The target was alkylmercury lyase from Promicromonosporaceae.

Target sequence: MKVELLVVDACPNEAPARDVLRRVLDRVGVNVPIATVVIADDDQAQRYGFHGSPSFHVDGQDVFPVPGARPGVACRVYPTSAGLRGVPDDEALAAAVAARAAR

Starting minibinder, 92 residues: SKEQKKAKKFMEELMKKMGKDDGLKVTVERADPKDEDLLILEVRAKPELSFEDRDEIVKELKSENYTAKILTYKEDKDGTMTNTFLLRRNKN

Structure prediction before any mutation:
């Protein structure tokens, strides 16, 4: 199982996203390192299927699929219990990662 | 399509009401060619939208019979802000 945190350079949400992802992986029992991928341009975003910073991939797939949206360098928005934010709730990410781990 | 033109016009009017229409350009495309009810809406304008502005837009789209969420935002090199929304037309 490969877990990736995809960000743009100097993303202010990288550290909070890594913290959420680490907590979630511990909670769902996935004991693997987080690989950080820095996306530099739209071409690289297209190659990785990157839909904004931060994104979370398990085995090369975005855990929050956005069918029909074009990959690109941008800031990603997550709905949370406290409104729109730059990182997801722990619960939302845990559910998304657990769905991938059960496969 | 008629739905794409309707969504575009509504968004243009909404951005004007919010005072966020400097350099405004709205584009609407099908997110999936096989699904006429699923749309990608790009809103390009000079003023940055706050998260509260984006949330208001989502609420206004819901009142106009769409389910909507904001996907991403970015600043282009000319200072234009692009906000991208995913919309589904509700059948009820």
């Amino acid at each position: 199982m490969k877990v990736e945190l995809l960000v743009v350079d100097a993303c202010p949400n990288e550290a909070p996203a890594r913290d959420v992802l680490r907590r979630v992986l511990d909670r769902v029992g996935v004991n693997v390192p987080i690989a950080t991928v820095v996306i530099a341009d739209d071409d690289q975003a297209q190659r990785y299927g990157f839909h904004g910073s931060p994104s979370f991939h398990v085995d090369g797939q975005d855990v929050f699929p956005v069918p029909g949206a074009r990959p690109g360098v941008a800031c990603r928005v997550y709905p949370t219990s406290a409104g729109l934010r730059g990182v997801p709730d722990d619960e939302a990410l845990a559910a998304a990662v657990a769905a991938r781990a059960a496969r | 399509s008629k739905e794409q033109k309707k969504a575009k016009k509504f968004m243009e009017e909404l951005m004007k009401k919010m005072g966020k229409d400097d350099g405004l350009k709205v584009t609407v495309e099908r997110a999936d060619p096989k699904d006429e009810d699923l749309l990608i809406l790009e809103v390009r304008a000079k003023p940055e939208l706050s998260f509260e502005d984006r949330d208001e837009i989502v609420k206004e789209l819901k009142s106009e019979n769409y389910t909507a969420k904001i996907l991403t935002y970015k600043e282009d090199k000319d200072g234009t802000m692009t906000n991208t929304f995913l919309l589904r037309r509700n059948k009820n």

All structures and effects on binding described here were predicted by computation, and none was measured.

Round 1 made the mutation V58I in helix 2 of the binder, where V58 had no consistent contact with the target. The change was expected to enhance affinity over the starting design. I58 just grazed target L84, so the extra methyl group may have helped fill the space beside that leucine, though so light a contact is only a partial explanation. This variant became the reference, the design on which further mutations were made and against which they were judged.

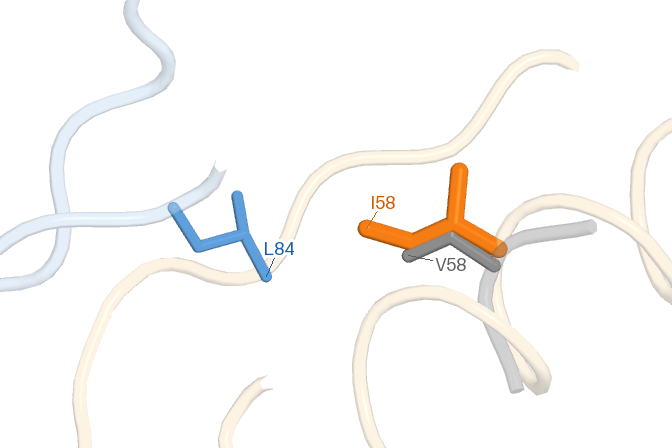
V58I beside target L84, with the old side chain in gray, the new one in orange and the target in blue. These views use one predicted model apiece and draw its polar contacts as dashes; the description keeps to bonds found in a majority of the models.

Round 2 tested Y73W in binder strand 3. Y73 formed a backbone-to-backbone hydrogen bond with target C75 and lay against both C75 and V77. A large reduction in affinity was predicted, and the mutation was dropped. W73 kept the hydrogen bond and the packing with C75 but no longer rested on V77. The larger indole probably could not settle across both target residues as the tyrosine ring had.

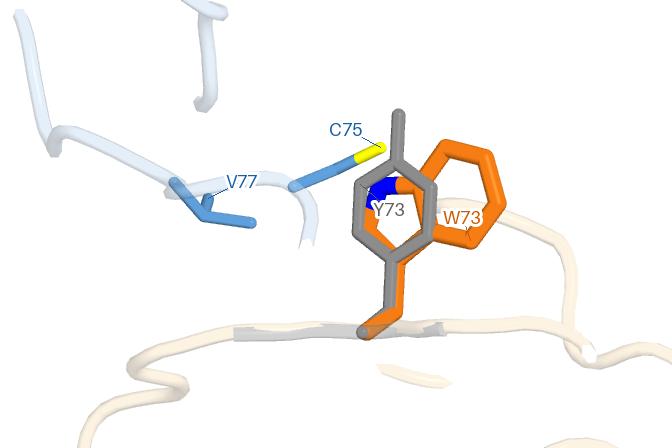
Y73W with target C75 and V77.

In round 3, K74L replaced the next residue of strand 3, a lysine that leaned on target A74. This was expected to reduce affinity sharply, so K74 stayed. The variant could not be placed on the target with confidence, which left no new contacts to interpret. Lysine can pack with its hydrocarbon stem while keeping its charge in water, an arrangement that a branched leucine may have been unable to copy.

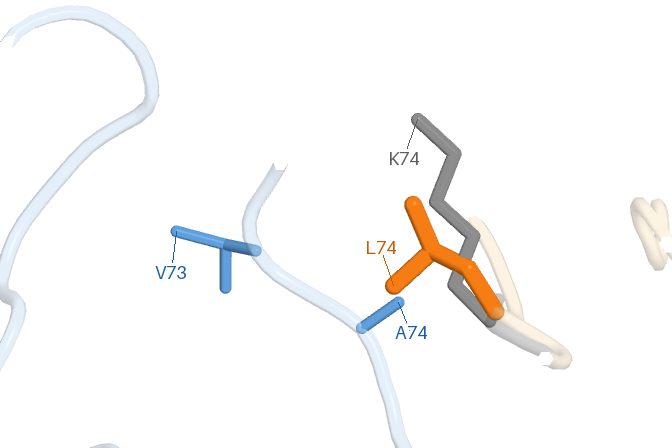
K74L with target V73 and A74.

Round 4 introduced I70L in strand 3, where the isoleucine touched target V77 and L84. Predicted affinity fell, and the reference was unchanged. L70 held on to V77 but not L84. Elsewhere, binder T72 gained a contact with target R76, while binder F51 lost its contact with V77. Moving the branch point of the side chain seemed to have disturbed the way neighboring residues fitted around the target valine.

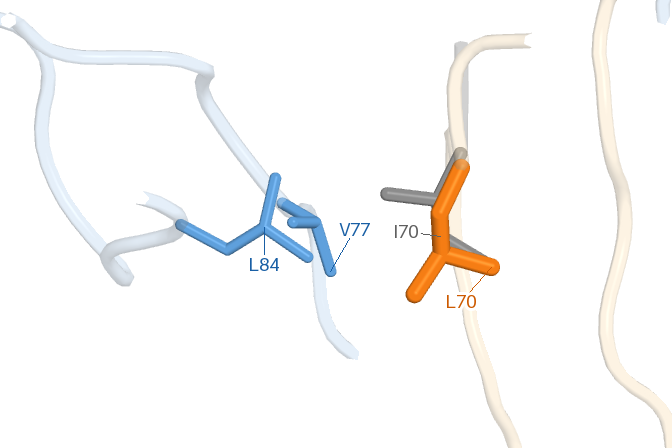
I70L with target V77 and L84.

Round 5 changed the same isoleucine, which spanned target V77 and L84, with I70A. The mutation was expected to enhance affinity and joined V58I in the reference. Like the leucine, A70 touched V77 and gave up L84, but this time F51 kept its packing. Losing L84 at this position was therefore not harmful in itself. A methyl group may have covered V77 well enough while leaving more room for the surrounding side chains.

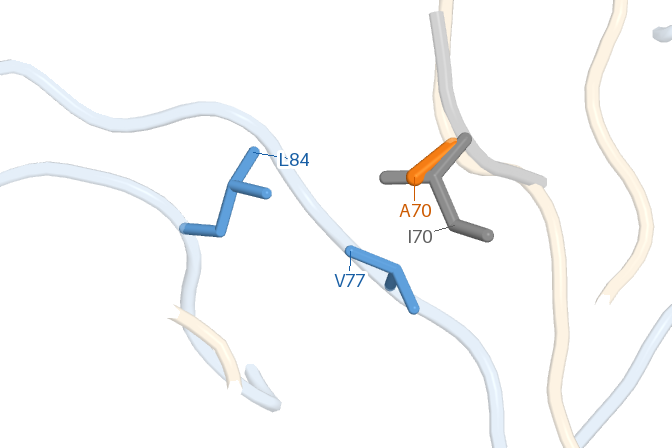
I70A with target V77 and L84.

Round 6 tried Y73I, replacing the ring that lay across target C75 and V77. The prediction was for much lower affinity, and the tyrosine was retained. No reliable bound arrangement emerged. Although isoleucine generally suits a strand, its short, branched side chain probably could not supply the flat surface that tyrosine offered these residues.

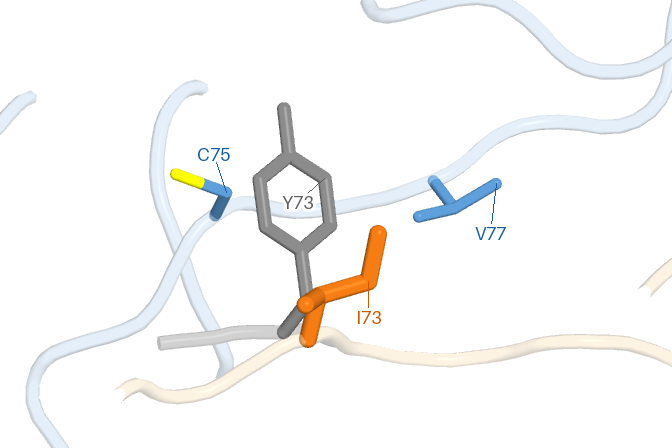
Y73I with target C75 and V77.

Round 7 moved to helix 2 with F51L. The binder's phenylalanine nestled against target V77, L84 and R85. Its replacement was expected to reduce affinity greatly and was not kept. L51 only brushed L84, and the salt bridge between binder E29 and target R70 disappeared. New packing of binder I40 against target G68, and of binder R54 against L84, did not compensate. Leucine preserved the hydrophobic character but apparently lacked the reach to join the target's strand at V77 to its loop at L84 and R85.

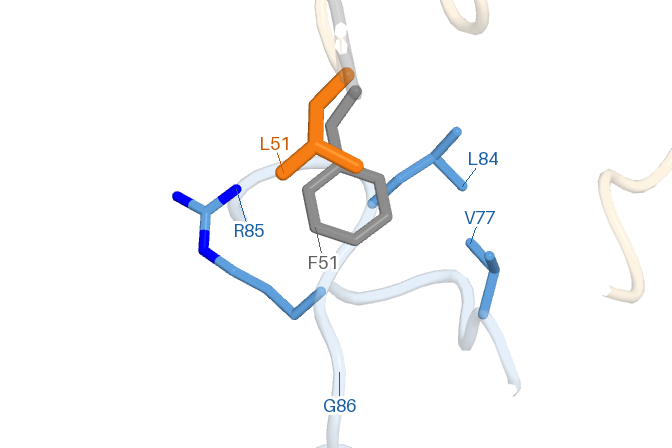
F51L with target V77, L84, R85 and G86.

In round 8, Y73L altered the tyrosine that paired with the backbone of target C75 and covered C75 and V77. Expected affinity dropped steeply, leaving the reference as it was. The modelled complex was too uncertain to show what L73 touched. Since leucine and isoleucine both fared poorly, the missing ring was a likelier cause than the position of the branch.

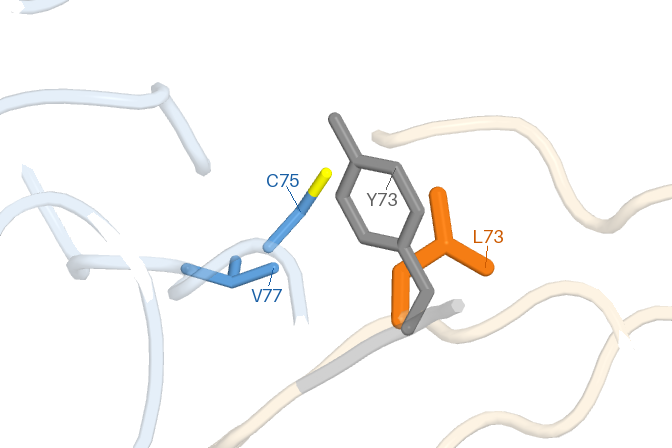
Y73L with target C75 and V77.

Round 9 made D55E in helix 2, where the aspartate sat against target L84. An enhancement of affinity was predicted, and D55E was carried forward with V58I+I70A. E55 still packed against L84 and now also formed a hydrogen bond to its backbone. The charge was unchanged, so the gain plausibly came from the extra methylene, which brought the carboxylate within reach of the loop's main chain.

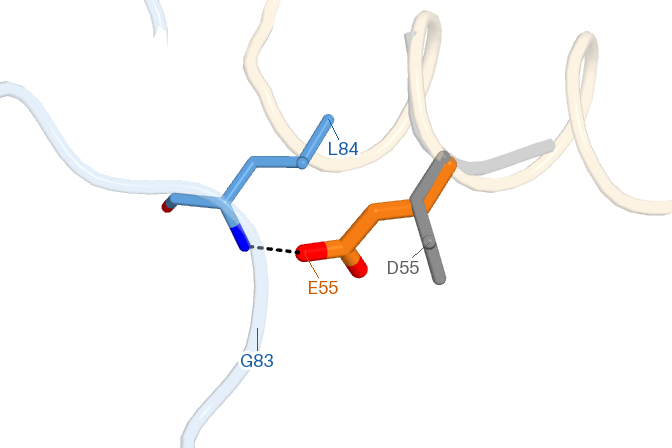
D55E with target G83 and L84.

Round 10 repeated Y73I on the updated reference, again replacing the side chain that rested on target C75 and V77. As before, it was expected to reduce affinity severely and was discarded. The binder had no dependable placement on the target. The hydrogen bond added in helix 2 apparently had not made the tyrosine in strand 3 dispensable.

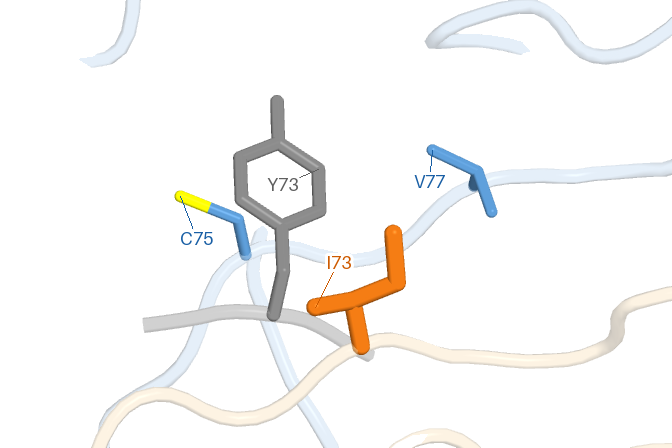
Y73I in the design carrying E55, with target C75 and V77.

Round 11 tested F51E, putting a carboxylate in place of the ring that met target V77, L84 and R85. Predicted affinity was far below that of the reference, which kept F51. The position of the bound variant was uncertain, so no contacts could be assigned. Although target R85 offered a positive charge nearby, V77 and L84 are nonpolar and were probably poor partners for a group that prefers to stay hydrated.

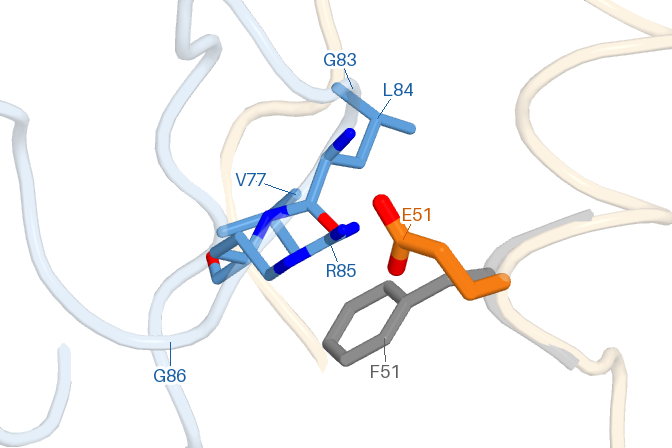
F51E laid onto the earlier design's pose, with target V77, G83, L84, R85 and G86.

Round 12 placed the same acid in strand 3 through Y73E, at the binder's contact with target C75 and V77. A large loss of affinity was expected, and the mutation was set aside. Here too there was no trustworthy complex to inspect. Glutamate could in principle make the same backbone hydrogen bond, so the likely problem was the exchange of an aromatic surface for a charge beside two nonpolar side chains.

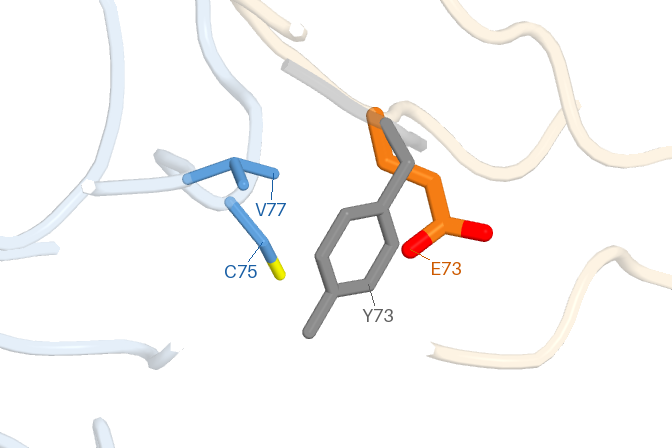
Y73E laid onto the earlier design's pose, with target C75 and V77.

Round 13 introduced R54M in helix 2, where the arginine made only glancing contact with target V77 and L84. The mutation was expected to enhance affinity and was added to the reference alongside D55E+V58I+I70A. M54 packed against both target residues. Methionine is flexible and unbranched like the stem of arginine but carries no charge, which probably let it settle onto the hydrophobic patch next to binder F51.

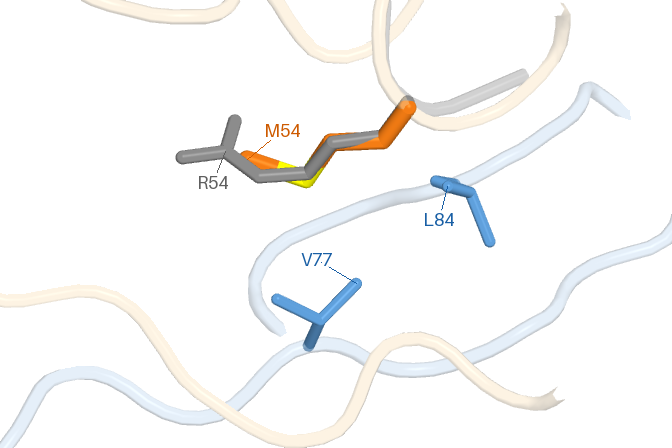
R54M with target V77 and L84.

In round 14, F51T put a small polar residue where the phenylalanine had contacted target V77, L84 and R85. This lowered predicted affinity and was not adopted. T51 reached only L84, and binder M54 lost its contact with V77. The ring thus seemed to have two roles, covering the target directly and helping to keep the methionine in place.

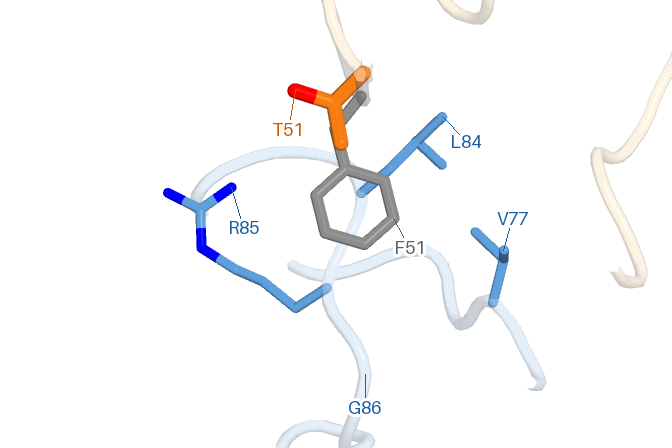
F51T with target V77, L84, R85 and G86.

Round 15 tried F51I at the same contact with target V77, L84 and R85. Affinity was expected to decrease, so the reference stood. I51 touched L84 alone, binder M54 again came away from V77, and binder E29 lost its salt bridge to target R70. The nonpolar isoleucine gave up the same local packing as threonine, which suggested that size and shape mattered here beyond hydrophobicity.

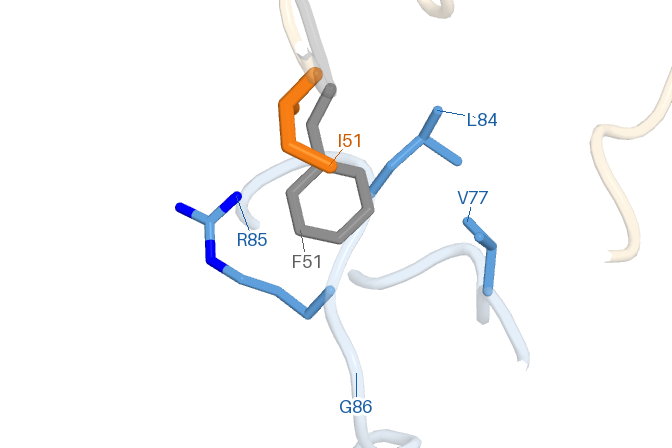
F51I with target V77, L84, R85 and G86.

Round 16 returned to F51E, now with M54 present, removing the ring from target V77, L84 and R85. The mutation was again expected to reduce affinity greatly and was rejected. This time the contacts could be read: E51 lay against only L84, while the packing of binder M54 on target V77 and the salt bridge from binder E29 to target R70 were both gone. These losses matched those of F51I, so the larger penalty may have reflected the cost of holding a charge against a nonpolar patch.

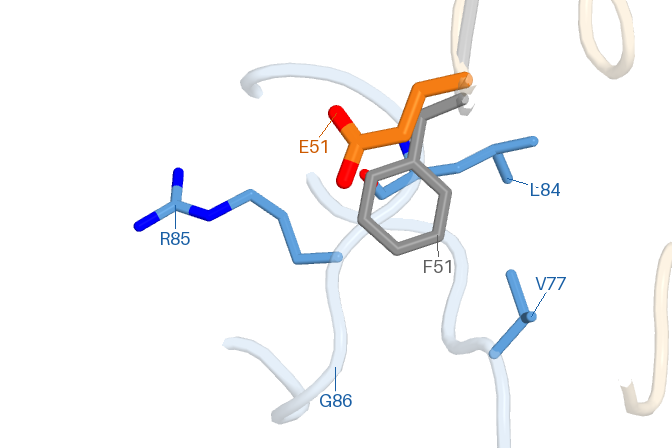
F51E in the design carrying M54, with target V77, L84, R85 and G86.

The best design overall was the reference from round 13, R54M+D55E+V58I+I70A. Together these mutations were expected to enhance affinity greatly over the starting design, and the interface was predicted with confidence.

Final sequence: SKEQKKAKKFMEELMKKMGKDDGLKVTVERADPKDEDLLILEVRAKPELSFEDMEEIIKELKSENYTAKALTYKEDKDGTMTNTFLLRRNKN

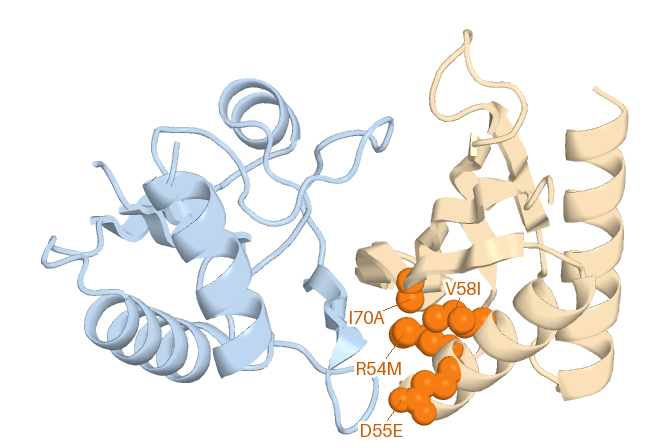
The final complex, with the target in pale blue, the binder in pale orange and the side chains that differ from the start as orange spheres.

The predictions favored a binder that paired a strand with target C75 to V77 and covered the hydrophobic patch at target V77 and L84 with a helix. Binder L71 and Y73 supplied the backbone hydrogen bonds, while T72 and K74 lay against target A74. Binder A31 and I40 met the target loop at G68 and A69, and binder E29 and E42 formed salt bridges with target R70, though these four positions were never varied.

The preferred side chains on the binder were tyrosine at 73 and phenylalanine at 51, each broad enough to span V77 and other target residues. Around them, the predictions favored a flexible, nonpolar methionine at 54, a glutamate long enough to reach the L84 backbone at 55, isoleucine at 58 and a small alanine at 70. They argued against leucine at 70 or 74, against tryptophan at 73, and against trading either aromatic ring for a smaller aliphatic or acidic side chain, or F51 for threonine.